Interviewer: The binder covers a helix and a neighbouring strand on its target, an HTH asnC-type domain-containing protein.

The target sequence is: MPKLDNFDLAILAALQDDARATNVEIAERVNLSPSPCLRRIRMLEQAGIIRGYRADIDRRALGLELTVFVAFKVAHHTREHAQAFQQALQDLPEVVGCYMISGHSDFMAEVVVENLAAYEALLTDKLLVLPHVTDIQSNFAIRSVKTGGPLKLPSLKE

The starting binder is: HKLTEEEKEEIYEQKKRILRNQEEQFLEYLEEDGDGEIDEEQVEYVEEWFERVMERIAERLEEE

In silico complex, binder last:
């Protein structure tokens, strides 16, 4: 893991605040000249510390009014069963996140759709036919409280 | 490999259990979204969905 310094962390903080900030604006904020600032940003990108940039889109503005957290149990006869399930789930565009989790269920997915009828269709046509699924639990988000929050960046010693 | 009648029965019952859980969760969501109330039309919608999907599963199992 590459070792980050305070300039690197300040650059990451600036980008989390405004990813559209220009190189000059970021450099000024973190007390670097533009050339070394740009070089550090490129290194953070190449190292995979910055994985990319994307717009943070308001789901409701697009009519995507329902978020469902879906827990799956998968028959664990082989690792191939879990891998087939994961690949099939990854291919669903309505799934915006998925984790293998500890506890009663094996996977937790965040599903975003227009409404309950759309979720019913997704469940019927896609989720129920996922390979090796033995249980599905759906928890509907009633209200968003905090989503997509910025990472709390670590503090460097001295 | 062609499914035996016993295997078809097991798959059918597994899907039925999953769908019963979903039916309950849909009704619970509708009640919560409706501020503690759910009307007869909403219940009928979910129940008809359940029946429709189970019928489709049975048809698919008869095909293979």
């Amino acid at each position: 893991m590459p070792k980050l310094d305070n300039f690197d962390l300040a650059i990451l903080a600036a980008l989390q605040d405004d990813a559209r900030a220009t190189n000059v604006e970021i450099a000024e904020r973190v007390n670097l000249s533009p050339s070394p600032c740009l070089r550090r940003i490129r290194m953070l990108e190449q190292a995979g510390i910055i994985r990319g940039y994307r717009a943070d889109i308001d789901r409701r503005a697009l009519g995507l009014e329902l978020t469902v957290f879906v827990a799956f149990k998968v028959a664990h006869h082989t690792r191939e069963h879990a891998q087939a399930f994961q690949q099939a789930l990854q291919d669903l565009p309505e799934v915006v996140g998925c984790y293998m989790i500890s506890g009663h269920s094996d996977f937790m997915a965040e599903v975003v759709v227009e409404n309950l009828a759309a979720y019913e269709a997704l469940l019927t046509d896609k989720l129920l036919v996922l390979p090796h699924v033995t249980d599905i639990q759906s928890n509907f988000a009633i209200r968003s409280v905090k989503t997509g929050g910025p990472l709390k960046l670590p503090s460097l010693k001295e | 490999h062609k499914l035996t009648e016993e295997e078809k029965e097991e798959i059918y019952e597994q899907k039925k259990r999953i769908l019963r859980n979903q039916e309950e969760q849909f009704l619970e969501y509708l009640e919560e979204d409706g501020d503690g109330e759910i009307d007869e039309e909403q219940v009928e919608y979910v129940e008809e969905w359940f029946e429709r999907v189970m019928e489709r599963i049975a048809e698919r199992l008869e095909e293979e």

What does that surface offer?

Designer: A hydrophobic patch, including target L116, L123, L128, I136 and F140, lies between acidic E120 and D125 on the helix and exposed backbone along the strand. Two binder helices cover it. Residues we number above 64 are the target's; the rest are the binder's. Every structure and binding effect here is computed, not measured. Each mutant is compared with the parent sequence, the best so far, and only an improvement replaces it.

Interviewer: Is the Q14G, Q25S, L30E mutant worth synthesizing for tighter binding?

Designer: No, it is predicted to bind worse. Its pose is uncertain, but serine may fall short of Q25's hydrogen bonds to target Q137 and S138, and glutamate puts charge where L30 meets hydrophobic L116.

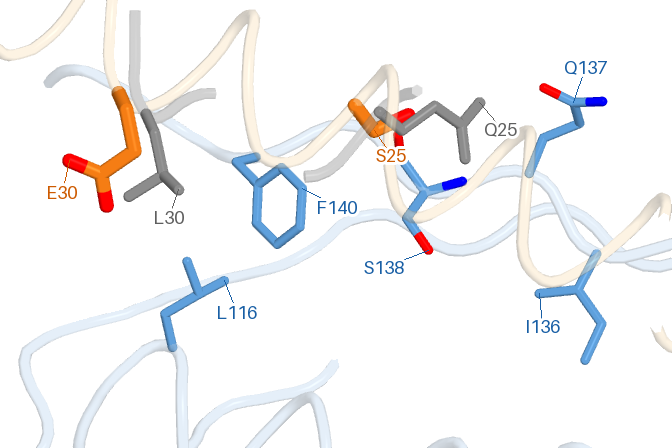
Q25S and L30E, old side chains gray and new orange, with target L116, Q137 and S138 in blue. Here and below, any dashes link polar atoms that lie close in one sampled model; the discussion ignores those that don't recur across predictions.

Interviewer: Does L19N, Q25R, Y45F bind better or worse than the parent sequence?

Designer: Far worse, in the prediction, with no reliable pose. Phenylalanine cannot make Y45's hydrogen bond to target E120, and polar asparagine probably suits L128 less than leucine does.

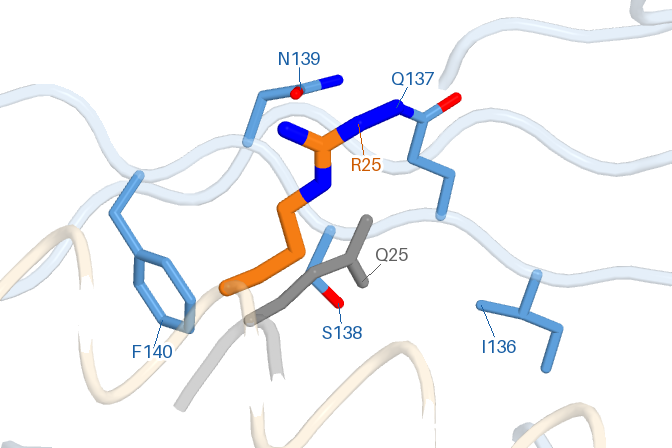
Q25R beside target Q137 and S138.

Interviewer: Pick the word for Q25E with W49F: stronger or weaker?

Designer: Weaker, as modelled. The new contacts are uncertain, though phenylalanine lacks the ring NH that lets W49 bond to target T124.

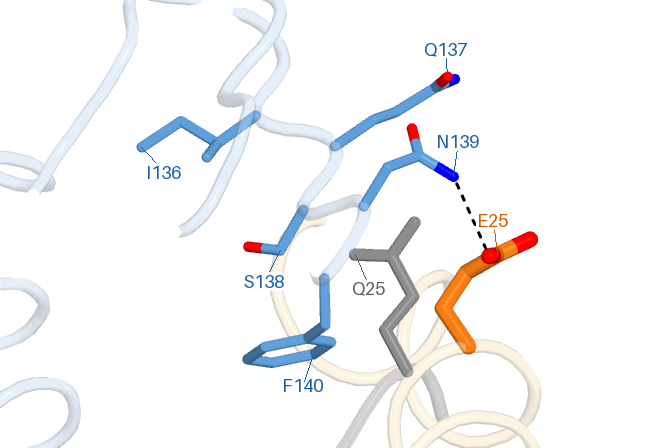
Q25E beside target Q137 and S138.

Interviewer: Should Q14E, Q25R, E32Q bind worse than the parent sequence?

Designer: Yes, worse is the prediction. Disturbing Q25's bonds to the target strand is a plausible cause, but there is no dependable pose to confirm it.

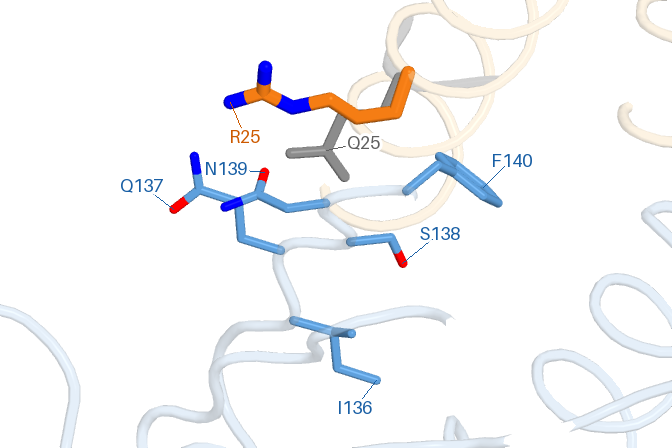
Q25R with target residues I136 through F140.

Interviewer: What does N21A do to affinity?

Designer: Nothing meaningful; predicted affinity holds steady. N21 only grazes target D135, I136 and Q137, and alanine still brushes Q137, so there seems little to lose.

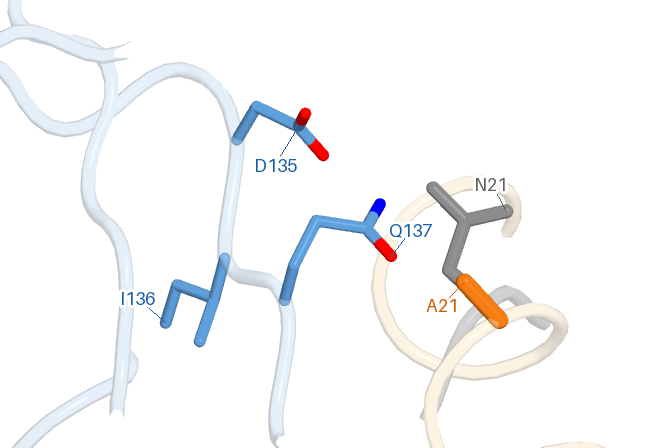
N21A near target D135, I136 and Q137.

Interviewer: Is Q14T with Q22N worth making?

Designer: Likely yes; predicted binding improves, and it becomes the parent sequence. T14 still rests on target T134. The shorter N22 stops packing on I136 but keeps hydrogen bonds to its backbone and to S138. Binder R17 gains a bond to the T134 backbone and E32 meets I142, while K15 loses its bond to L128. Neither edit can be credited alone.

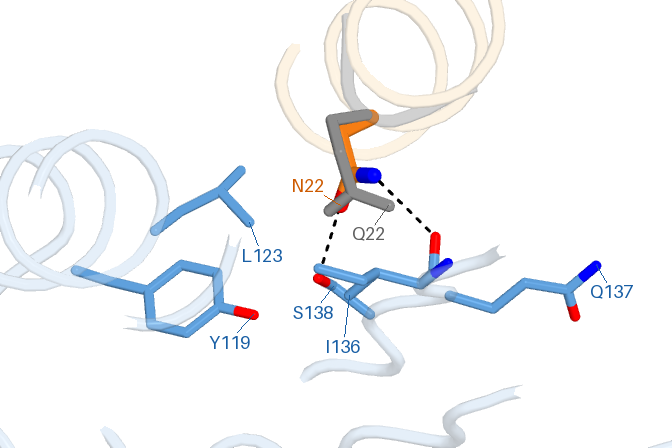
Q22N among target L123, I136 and S138.

Interviewer: I'm considering ordering R60E. Better or worse?

Designer: Better, by prediction, so it carries forward. Neither side chain holds a target contact, and E32's packing on I142 is lost, so the contacts don't explain the gain.

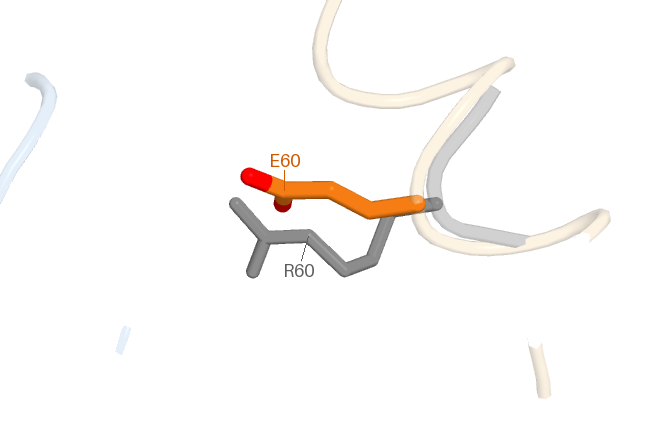
R60E, with no target residue close enough to draw.

Interviewer: K15R with I18V: stronger or weaker?

Designer: Neither; they compute as about equal to the parent sequence. R15 settles against target L128, while the smaller V18 keeps L128 and I136 but loses T134 and D135. The effects may cancel.

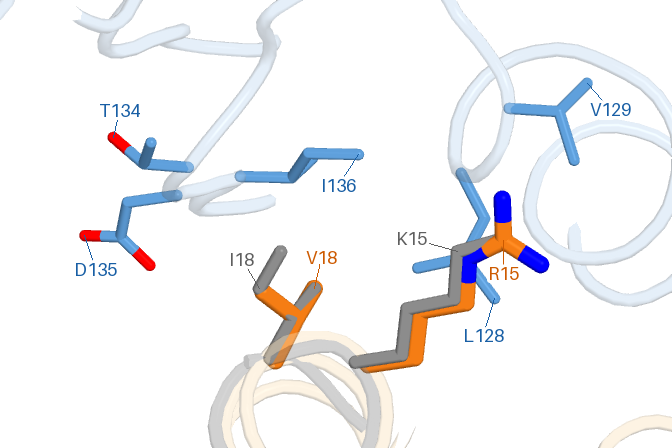
K15R and I18V near target L128, T134 and I136.

Interviewer: Should we expect Q25E with W49Y to bind worse?

Designer: Yes, predicted binding drops. E25 loses both hydrogen bonds, to target Q137 and the S138 backbone, perhaps because glutamate lacks the amide's donor. Y49 still bonds to T124 and adds the E120 backbone, but binder Y45 loses its own bond to E120.

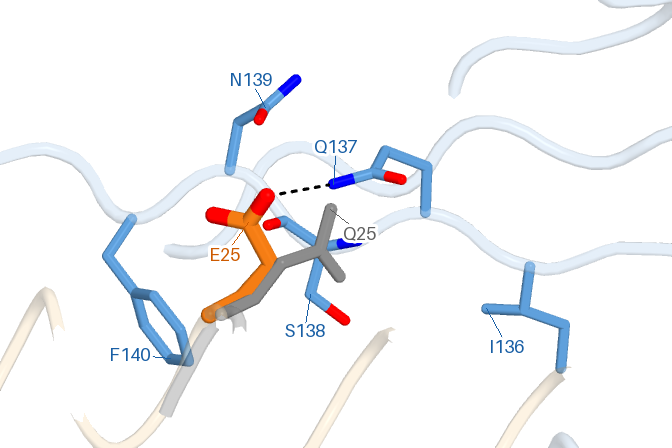
Q25E alongside target Q137 and S138.

Interviewer: What do N22H, F26Q, Y45E and I57M do to affinity?

Designer: They lower predicted affinity sharply. H22 trades its strand hydrogen bonds for packing, E45 leaves target E120, and M57 merely brushes L128. Q26 bonds to E120 but gives up Y119, L123 and F140, probably a poor exchange on a hydrophobic patch.

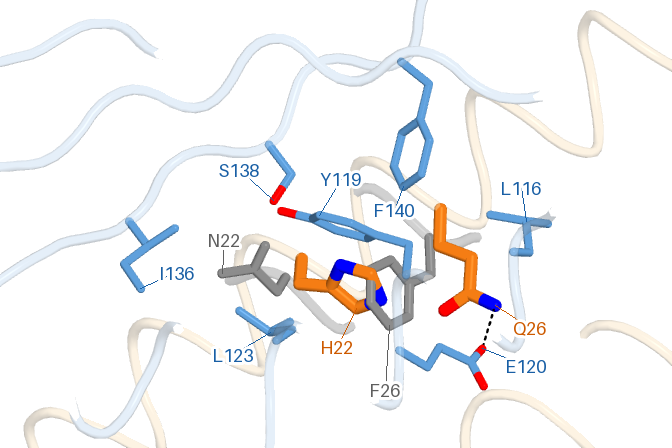
N22H and F26Q among target Y119, E120, L123 and F140.

Interviewer: Is I18V with F26L worth synthesizing?

Designer: No, it is expected to bind far worse. L26 loses target Y119 and L123, V18 again loses T134 and D135, and binder L19 comes off L128. Thinner packing in several places may add up.

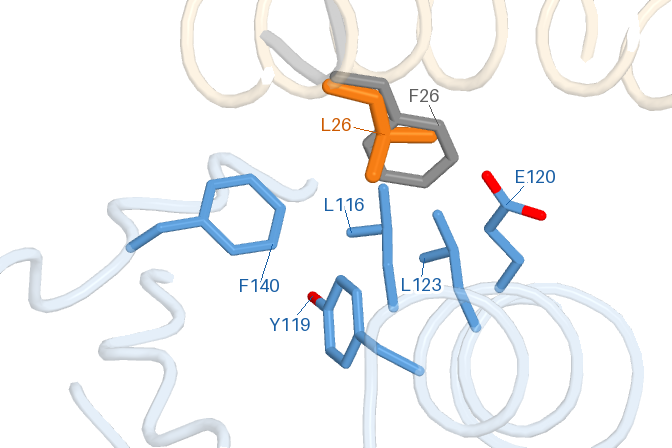
F26L with target L116, Y119, L123 and F140.

Interviewer: Would E6R, R17K, E32A, V53S bind better or worse?

Designer: Neither; the prediction is about the same. K17 loses arginine's bond to the target T134 backbone and salt bridge to D135, while S53 swaps packing on T124 for a hydrogen bond. R17's contacts seem dispensable or compensated.

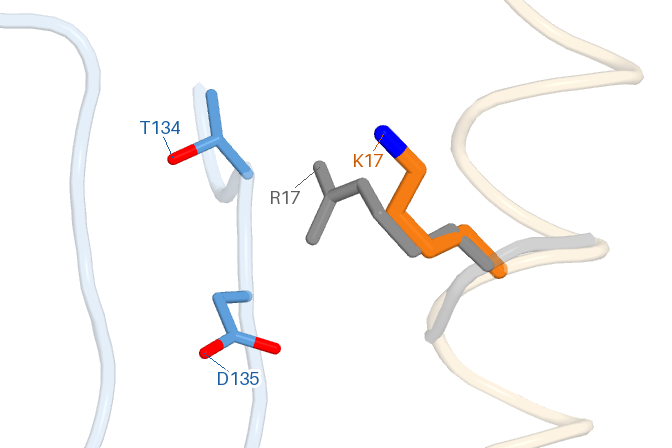
R17K near target T134 and D135.

Interviewer: Stronger or weaker for E9R?

Designer: About equal, as modelled. Neither residue engages the target, which may be why reversing the charge matters little.

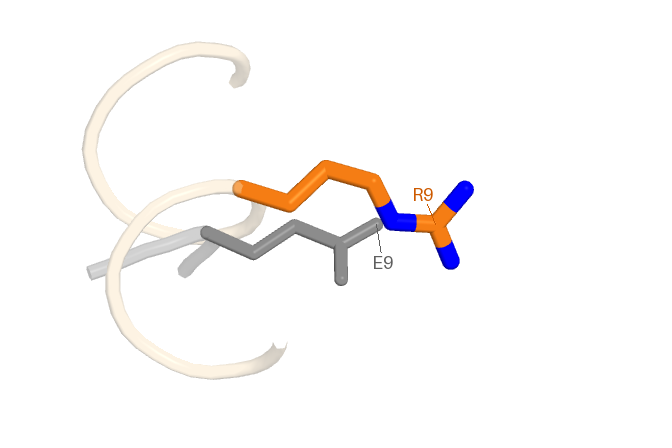
E9R, with no target residue near enough to show.

Interviewer: In deciding what to keep, should I expect Q25N with R56N to bind worse?

Designer: Yes, it computes as worse. N25 keeps the strand hydrogen bonds but no longer packs against target Q137 and S138, and N56 loses the salt bridge to D125. Either loss could matter.

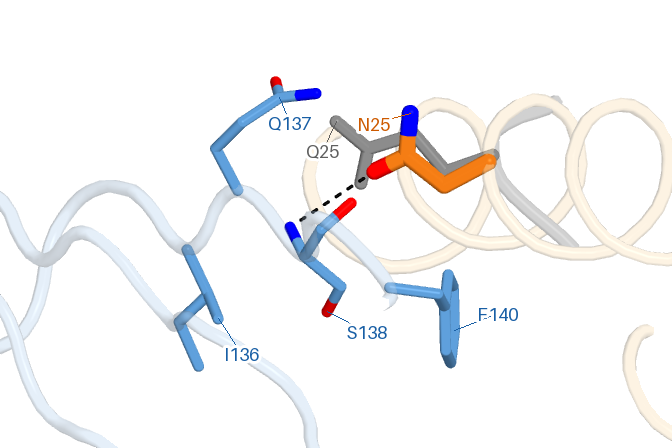
Q25N beside target Q137 and S138.

Interviewer: What do N21Q, F26I and D33M do to affinity?

Designer: They raise predicted affinity, and all three join the parent sequence. The longer Q21 hydrogen-bonds to target D135, Q137 and the I136 backbone, and M33 lays a hydrophobic side chain on I142, where aspartate makes no lasting contact. I26 keeps only L116 and F140, so it may be helping or just riding along.

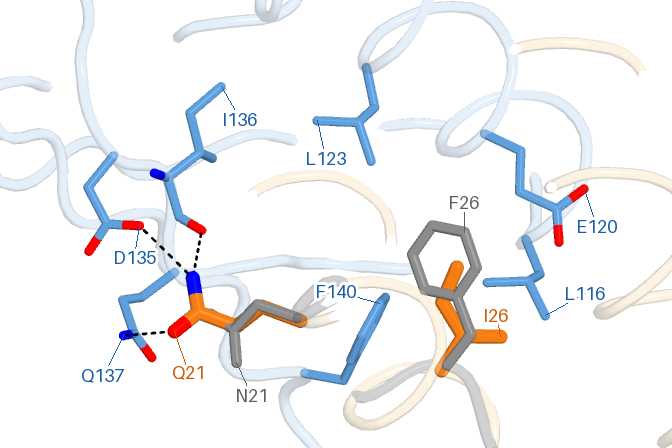
F26I and N21Q with target L116, D135, Q137 and F140.

Interviewer: Is E32A, D35G, F50Y, V53S worth making?

Designer: Likely yes; modelled binding improves, making this the parent sequence. The edited positions don't show why: A32 and S53 loosen their contacts with target I142 and T124, and G35 and Y50 hold none. Elsewhere, binder L19 gains L123 and I26 gains E120, so the helices may seat differently.

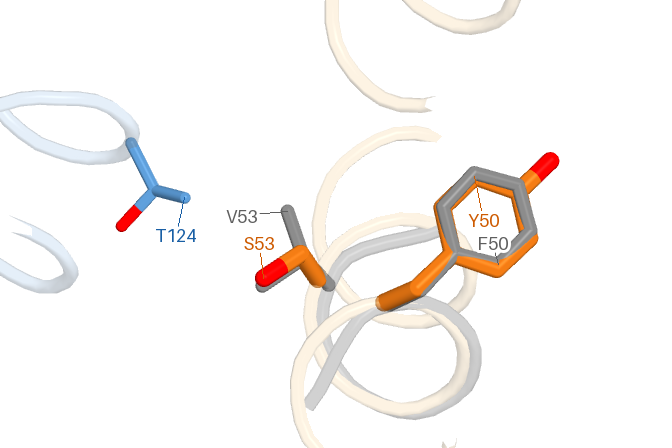
V53S and F50Y with target T124.

Interviewer: Before I order E31R, R56Q, E59R, is it better or worse?

Designer: About the same, by prediction. Q56 loses the salt bridge to target D125 and the bond to T124, but new hydrogen bonds from binder W49 and S53 may compensate. R31 and R59 stay clear of the target.

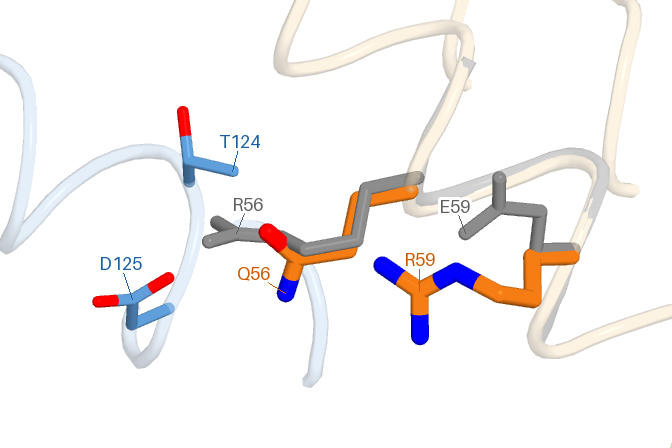
R56Q and E59R with target T124 and D125.

Interviewer: T14L, I18M, W49Y, R56K: stronger or weaker?

Designer: Much weaker, as computed. L14 leans on target T134, M18 keeps isoleucine's partners, and K56 retains the salt bridge but not the T124 bond. Y49 makes hydrogen bonds yet stops packing on L123 and T124, suggesting that tryptophan's broad ring matters, though this mutant doesn't isolate it.

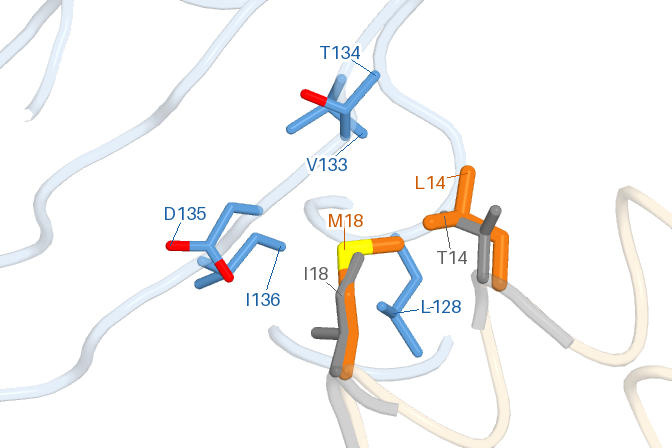
I18M and T14L near target L128, T134 and I136.

Interviewer: Should K15G, Q25N, L30D, R56V bind worse?

Designer: Yes, far worse in the prediction. G15 nearly lets go of target L128, N25 loses Q137, charged D30 leaves hydrophobic L116, and V56 loses T124 and D125. The damage probably comes from across the interface.

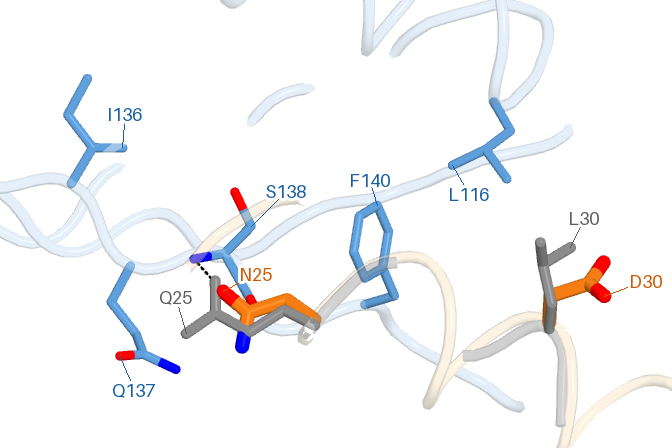
Q25N and L30D with target L116, Q137 and S138.

Interviewer: Which design comes out best overall?

Designer: The one carrying Q14T, N21Q, Q22N, F26I, E32A, D33M, D35G, F50Y, V53S and R60E. It is predicted to bind far better than the start, with a confidently modelled interface.

Its sequence is: HKLTEEEKEEIYETKKRILRQNEEQILEYLEAMGGGEIDEEQVEYVEEWYERSMERIAEELEEE

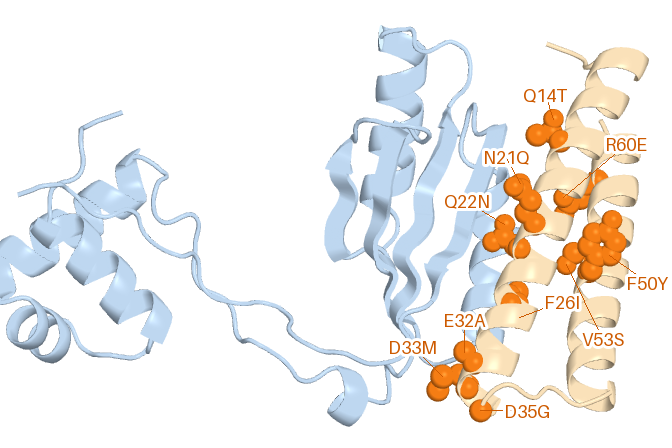
The final complex, target pale blue and binder pale orange, with side chains changed from the start as orange spheres.

Interviewer: What does this target want from a binder?

Designer: The predictions favor neutral amides along its strand: Q21, N22 and Q25, hydrogen-bonding across target D135 to S138. Beside them they favor hydrophobic packing, with I18 and L19 around L128, I26 and L30 on L116, Y29 on F140, and M33 on I142. On the binder's second helix, they favor aromatic Y45 and W49 against target E120, with W49 also covering L123 and T124. R56 pairs with D125, although glutamine is tolerated there in one combination.

They disfavor replacing Q25 or W49, and putting acidic residues at position 30. Every such mutant fares worse, though always alongside other edits. Position 26 calls for care, since isoleucine appears in an improved mutant while leucine and glutamine appear in much poorer ones.